# Editing a minibinder against a DUF3173 protein

The target is a DUF3173 domain-containing protein from Anaerococcus.

Target sequence: MEKGGLRLNFVTKNELIEIGFKEHQAVTIIQQAKKNLVKEGYPFYNNRRLGTVPMSSVEKIIGVPLVISNKGEENEQN

Starting binder: SNAEIRAKILYQIFIDKIWERILKNLIAEVKAELAAAGKGREALEKELKALQEDLRDTEREIRELERLL

This is the structural model for those sequences.
């Protein structure tokens, strides 16, 4: 009974900013993820305009799981 | 509350520690590229200098945040 498990999570710099990185840090992380993906054989990511990468590629760089709530951020932001 | 402030400081230190590690890895990568480079050396040296400055600033920020705990 599983359902197909094809759900891939993707992230942009915005998700990184939300968890606490500054904008330039988030941009750098996304750029490094794209660079790594090209080295891994995915030339699709050799594209300056592309700002969305797989979450797993970002997690490899930051060394921790990304916890991005699709809602649950009870948020108040301050 | 003081607990809320302390939690925010700890979280910011956590983020800064992640960024610090990323910078150290990027610096090592640029240094390796410089050791191999014939062309593009000037751009790599500029990038290395900027990364090292960011690392120094990040380490300073971590120390300042730790003083607030």

Every structure and binding outcome here comes from a prediction, not a measurement.

## Design 1: Lys8 to Ala

The starting binder, our first reference, gets alanine in place of Lys8, which has no steady target contact. With this edit, predicted binding declines.

Alanine makes no contact either, but the salt bridge between binder Glu61 and target Lys22 disappears, suggesting an indirect cost. The edit is dropped.

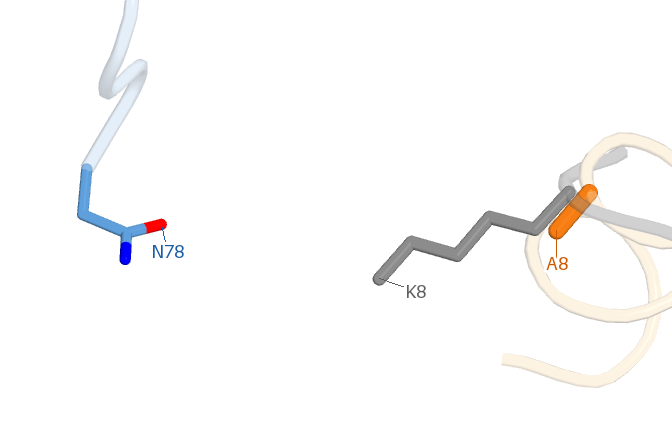
Alanine (orange) in place of binder Lys8 (gray), with target Asn78 in blue. Each close-up shows one of several predicted models, with close polar atoms joined by dashes; only those that persist from model to model count as bonds in the text.

## Design 2: Lys24 to His, Leu26 to Ile

The binder takes histidine in place of Lys24, which has no steady contact, and isoleucine in place of Leu26, which rests against target Gln32. This sequence is predicted to bind more tightly and becomes the reference.

His24 stays off the target, while Ile26 grazes target Thr28 and Gln32. A new hydrogen bond from binder Glu29 to Gln32 may explain the gain, though neither edit can be credited alone.

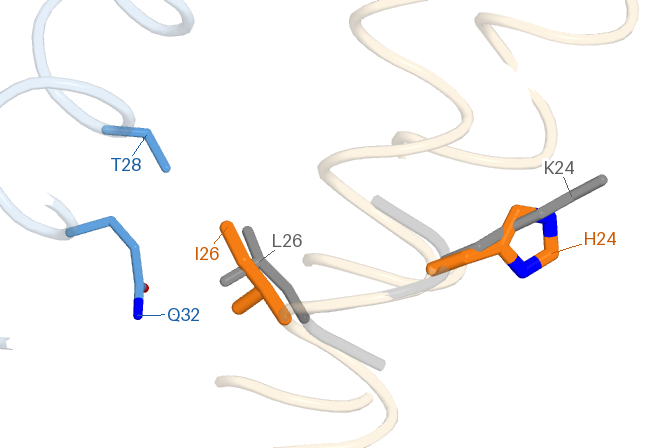
Isoleucine and histidine in place of Leu26 and Lys24, with target Thr28 and Gln32.

## Design 3: Trp19 to Phe

Next is phenylalanine in place of binder Trp19, whose ring lies across target Gln25, Thr28 and Ile29. Binding drops, according to the model, so the reference stands.

Phenylalanine keeps those partners and adds target Phe21, so the contacts do not explain the loss.

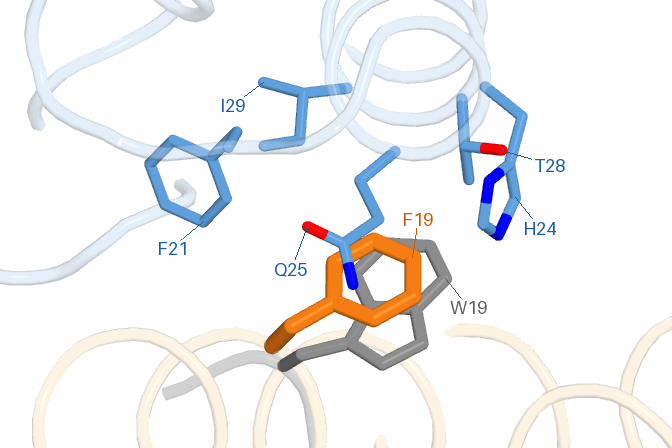
Phenylalanine in place of Trp19, with target Phe21, Gln25, Thr28 and Ile29.

## Design 4: Gln12 to Phe, Ile15 to Val

This design puts phenylalanine in place of Gln12, which brushes target Gly20, and valine in place of Ile15, which sits against target Phe21. From what the model says, the pair likely weakens binding greatly, and it is discarded.

Phe12 finds no steady partner, while Val15 meets target Gly20 and Phe21. Valine may fill this loop site less fully, but either edit could be responsible.

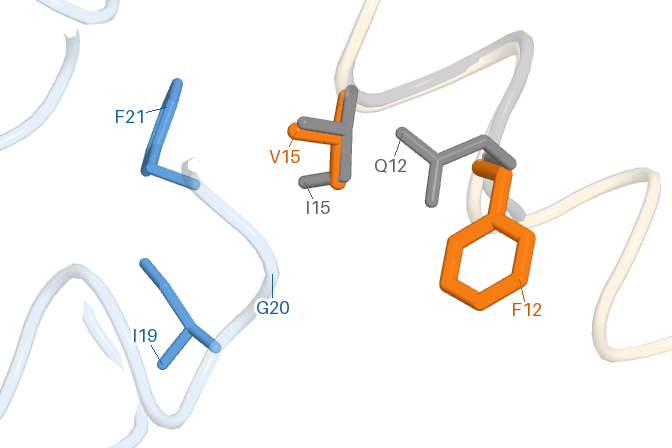
Valine and phenylalanine in place of Ile15 and Gln12, with target Ile19, Gly20 and Phe21.

## Design 5: Ile15 to Val, Trp19 to Phe, Ile22 to Trp

The binder receives valine in place of Ile15, phenylalanine in place of Trp19 and tryptophan in place of Ile22. Together, the originals cover target Phe21, Gln25, Thr28, Ile29, Ile61 and Ile62. When these edits enter the reference, predicted binding declines sharply, and none is kept.

The model cannot place this binder reliably. Tryptophan may be too bulky for the spot among the target's isoleucines, but that is conjecture.

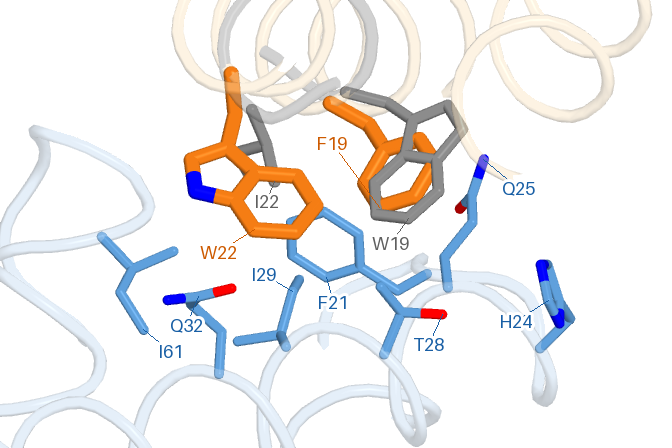
Phenylalanine and tryptophan in place of Trp19 and Ile22, with target Phe21, Gln25, Ile29 and Ile61.

## Design 6: Arg21 to Met

Methionine goes in place of binder Arg21, which hydrogen-bonds to the backbone of target Ile61 and Ile62. The resulting sequence is expected to bind far more loosely, so arginine stays.

Methionine lies against target Ile62 but cannot donate those hydrogen bonds, which probably matters in this reference.

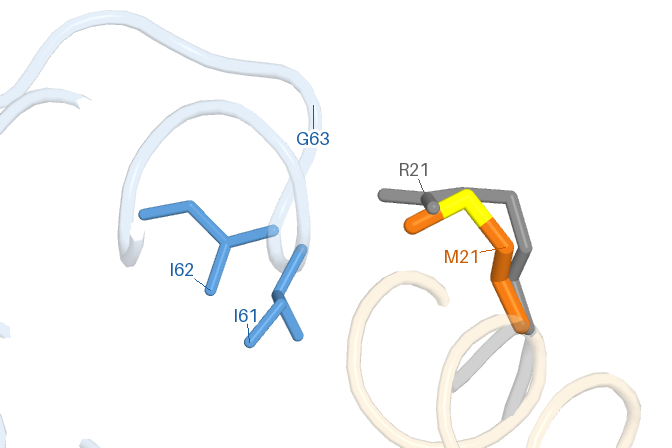
Methionine in place of Arg21, with target Ile61, Ile62 and Gly63.

## Design 7: Tyr11 to Gly, Ile22 to Leu

Binder Tyr11 leans on target Ile19 and hydrogen-bonds to its backbone, while binder Ile22 nestles among target Ile29, Ile61 and Ile62. With glycine in place of Tyr11 and leucine in place of Ile22, modelled binding falls steeply. Both edits are dropped.

Gly11 has no steady contact, Leu22 misses target Ile62, and binder Trp19 loses target Ile29. Thinner packing is a likely cause, and glycine may also loosen the helix.

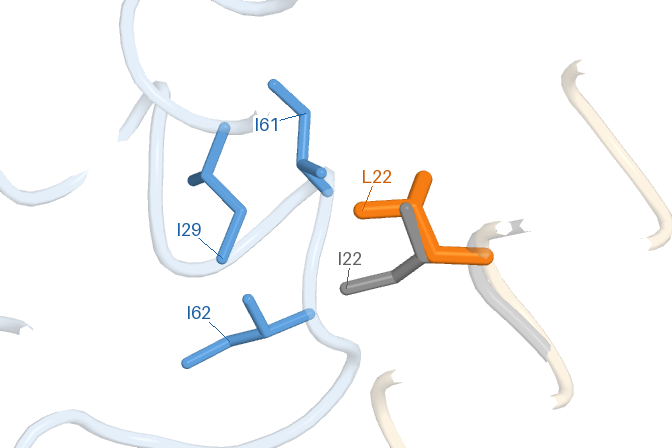
Leucine in place of Ile22, with target Ile29, Ile61 and Ile62.

## Design 8: Ile18 to Leu, Ile26 to Thr

Here leucine stands in place of Ile18, which contacts target Phe21, Ile62 and Val64, and threonine in place of Ile26, which skims target Thr28 and Gln32. The model suggests diminished binding, so the reference holds.

Leu18 loses target Ile62, Thr26 has no steady partner, and binder Glu29 loses its hydrogen bond to target Gln32. Any of these could contribute.

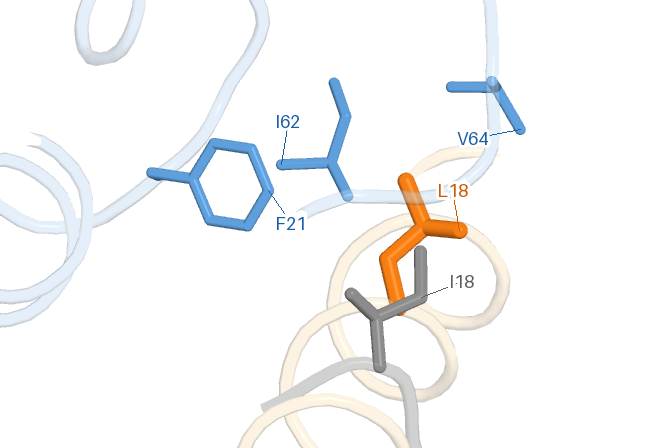
Leucine in place of Ile18, with target Phe21, Ile62 and Val64.

## Design 9: Asp54 to Ser

On the binder's second helix, Asp54 hydrogen-bonds to target His24. When serine is introduced in place of Asp54, predicted binding declines greatly, and the edit is set aside.

Serine makes no steady target contact, probably because it is too short to reach the histidine.

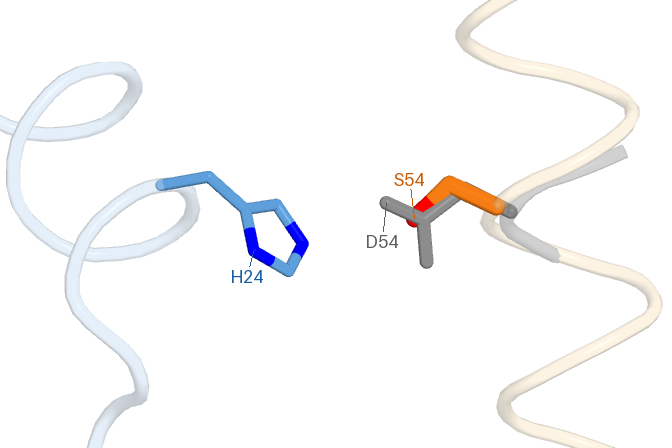
Serine in place of Asp54, with target His24.

## Design 10: Tyr11 to Ile, Arg21 to Thr, Glu33 to Met

This design has isoleucine in place of Tyr11, threonine in place of Arg21 and methionine in place of Glu33. The tyrosine and arginine hydrogen-bond to target backbone, and the glutamate pairs with target Lys35. The sequence is predicted to bind much more loosely and is not kept.

None of the replacements engages the target steadily. Losing several polar links together plausibly explains the result.

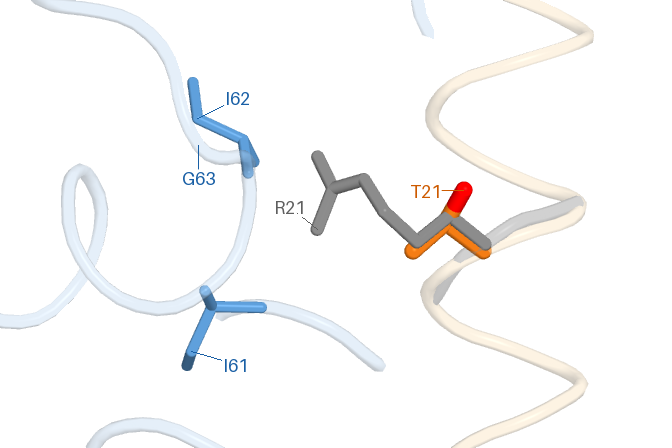
Threonine in place of Arg21, with target Ile61, Ile62 and Gly63.

## Design 11: Trp19 to Phe, Ile22 to Val

Phenylalanine in place of Trp19 now accompanies valine in place of Ile22. Both original residues touch target Ile29, among others. Binding drops in the model, leaving the reference unchanged.

Phe19 keeps tryptophan's partners and adds target Phe21. Val22 holds target Ile61 and Ile62 but loses Ile29. That gap may hurt, although phenylalanine alone also lowers predicted binding.

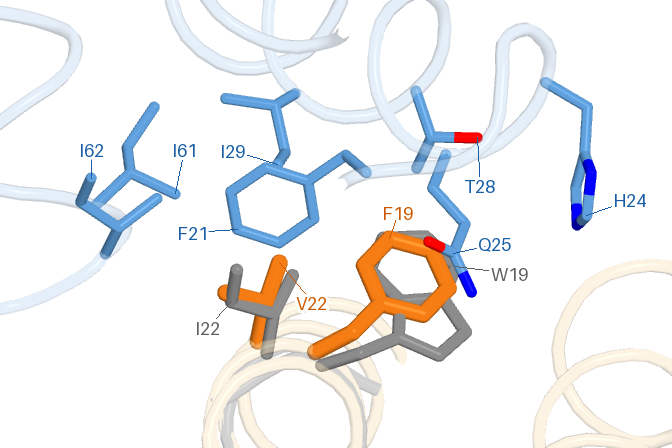
Phenylalanine and valine in place of Trp19 and Ile22, with target Phe21, Ile29, Ile61 and Ile62.

## Design 12: Asp54 to Met

Methionine goes in place of binder Asp54, the hydrogen-bond partner of target His24. By the model's account, this likely enhances binding, and the design becomes the reference.

Met54 only brushes the histidine, so the hydrogen bond appears dispensable. A long, flexible side chain may reach the ring where serine cannot, though such light contact hardly explains the whole gain.

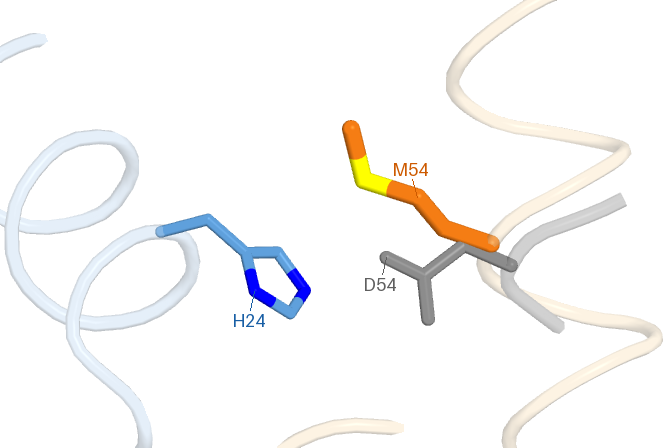
Methionine in place of Asp54, with target His24.

## Design 13: Phe14 to Ala, Arg21 to Leu, Glu33 to Lys

The edits are alanine in place of Phe14, leucine in place of Arg21 and lysine in place of Glu33. The originals respectively graze target Val64, hydrogen-bond to target backbone, and pair with target Lys35 and Lys39. With all three introduced, predicted binding holds about steady, and the reference stays.

No replacement makes a steady contact, so the result is unexplained, especially after Design 6. Arginine's importance may depend on the surrounding sequence.

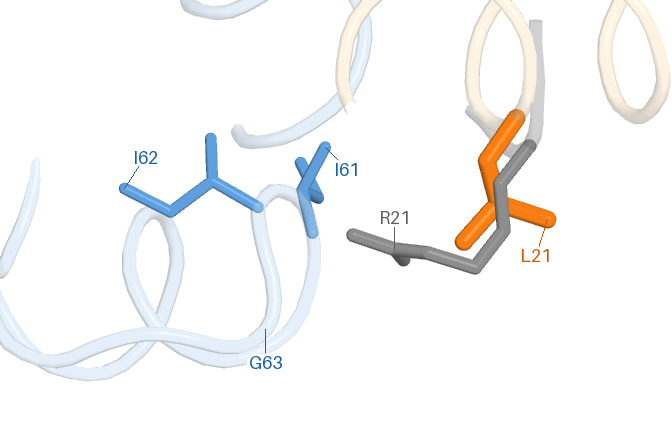
Leucine in place of Arg21, with target Ile61, Ile62 and Gly63.

## Design 14: Ile15 to Leu, Trp19 to Leu

Leucine goes in place of both Ile15, which touches target Phe21, and Trp19, which spans target Gln25, Thr28 and Ile29. This sequence is computed to bind far more loosely and is discarded.

Leu15 reaches target Ile19, Gly20 and Phe21, but binder Leu19 retains only Gln25, and binder Ile18 loses Phe21. Leucine probably cannot cover the target helix as an aromatic ring does, though the edits are not separated.

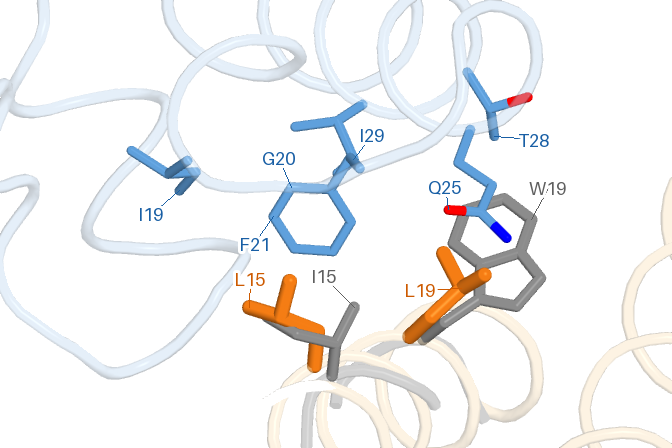
Leucines in place of Trp19 and Ile15, with target Ile19, Phe21, Gln25, Thr28 and Ile29.

## Design 15: Leu51 to Asp

Next comes aspartate in place of Leu51, on the binder's second helix and without steady target contact. Modelled binding drops sharply, so leucine stays.

Aspartate has no target partner either, and the contacts do not explain the fall. A charge here may disturb how the binder's helices fit together.

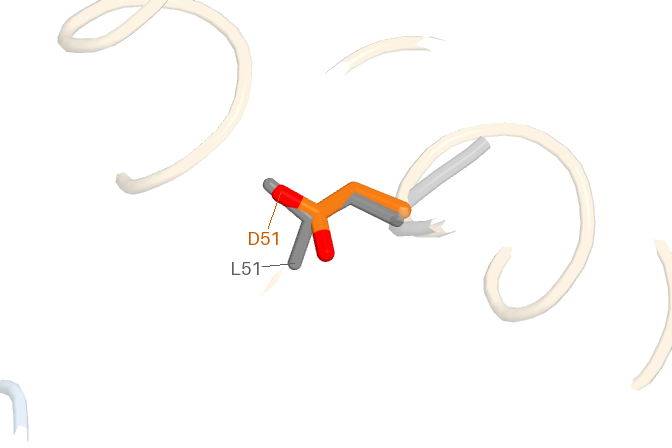
Aspartate in place of Leu51, with no target residue close enough to draw.

## Design 16: Phe14 to Tyr, Trp19 to Phe, Glu59 to Gln

This design combines tyrosine in place of Phe14, phenylalanine in place of Trp19 and glutamine in place of Glu59. Phe14 skims target Val64, Trp19 covers target Gln25, Thr28 and Ile29, and Glu59 has no steady contact. The model points to stronger binding, making this the reference.

The new residues keep the same partners. Elsewhere, binder Asp16 gains a hydrogen bond to target Gln25 and binder Ile15 reaches target Gly20, while binder Ile18 loses target Val64. The gains may outweigh that loss. Since phenylalanine alone lowers predicted binding in Design 3, its effect may depend on context or be offset here.

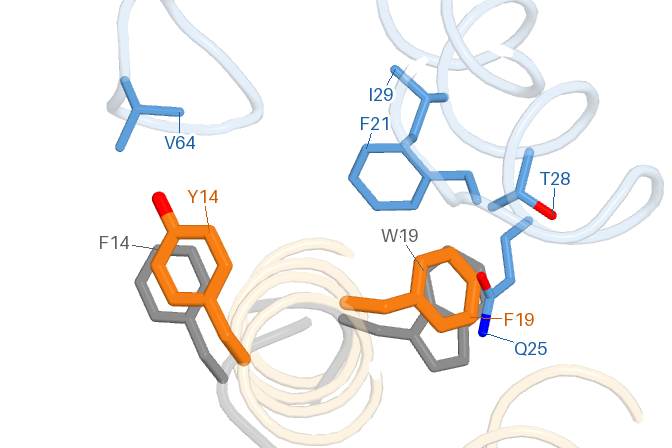
Phenylalanine and tyrosine in place of Trp19 and Phe14, with target Gln25, Thr28, Ile29 and Val64.

## Design 17: Tyr11 to Phe, Phe19 to Val

The binder gets phenylalanine in place of Tyr11, which hydrogen-bonds to target Ile19's backbone, and valine in place of Phe19, which covers target Gln25, Thr28 and Ile29. With these edits, predicted binding declines steeply, and neither is kept.

The binder shifts: Phe11 now meets target Val64, and Val19 misses target Ile29. Losing both the hydroxyl and the ring at position 19 may unseat it.

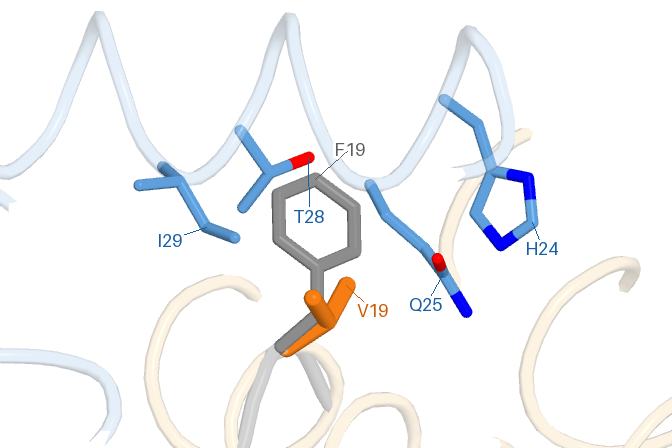
Valine in place of Phe19, with the old binder overlaid on the new pose beside target His24, Gln25, Thr28 and Ile29.

## Design 18: Glu4 to Trp

Tryptophan goes in place of binder Glu4, which has no steady target contact. The sequence is predicted to bind about as tightly, so the reference remains.

Tryptophan finds no steady partner either, probably because this position lies outside the interface.

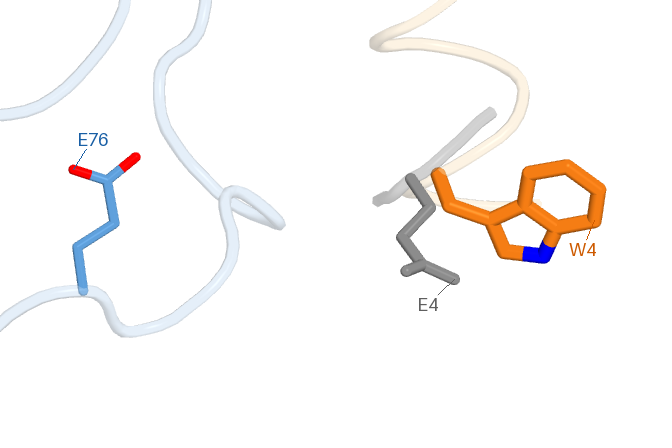
Tryptophan in place of Glu4, with target Glu76.

## The best design

Design 16 is the overall best, predicted to bind far better than the start. It carries His24 and Ile26 from Design 2, Met54 from Design 12, and its own Tyr14, Phe19 and Gln59.

Final sequence: SNAEIRAKILYQIYIDKIFERILHNIIAEVKAELAAAGKGREALEKELKALQEMLRDTQREIRELERLL

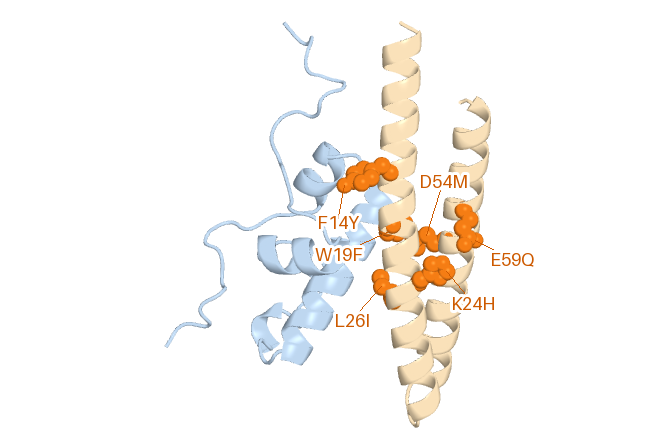
The final complex, with the target pale blue, the binder pale orange and side chains that differ from the start as orange spheres.

## What this target wants

The predictions favor a hydrophobic stripe along the binder's first helix. Isoleucines at 15, 18 and 22 cover target Gly20, Phe21, Ile29, Ile61 and Ile62, while an aromatic ring at binder position 19 spans target Gln25, Thr28 and Ile29.

Around that stripe, the favored design has Tyr11 and Arg21 hydrogen-bonding to target backbone, and Asp16 and Glu29 to target Gln25 and Gln32. Binder Glu29 and Glu33 pair with target Lys35 and Lys39, and binder Glu61 with target Lys22. These links are not all essential, since one design loses Arg21 and Glu33 with little predicted change. At binder position 54, facing target His24, the model prefers methionine to aspartate, and aspartate to serine.

The predictions argue against a charge in place of binder Leu51 or alanine in place of Lys8, although neither site steadily touches the target. They also disfavor removing Tyr11, reshaping the stripe's isoleucines or putting an aliphatic residue at 19, though that evidence comes only from combined edits.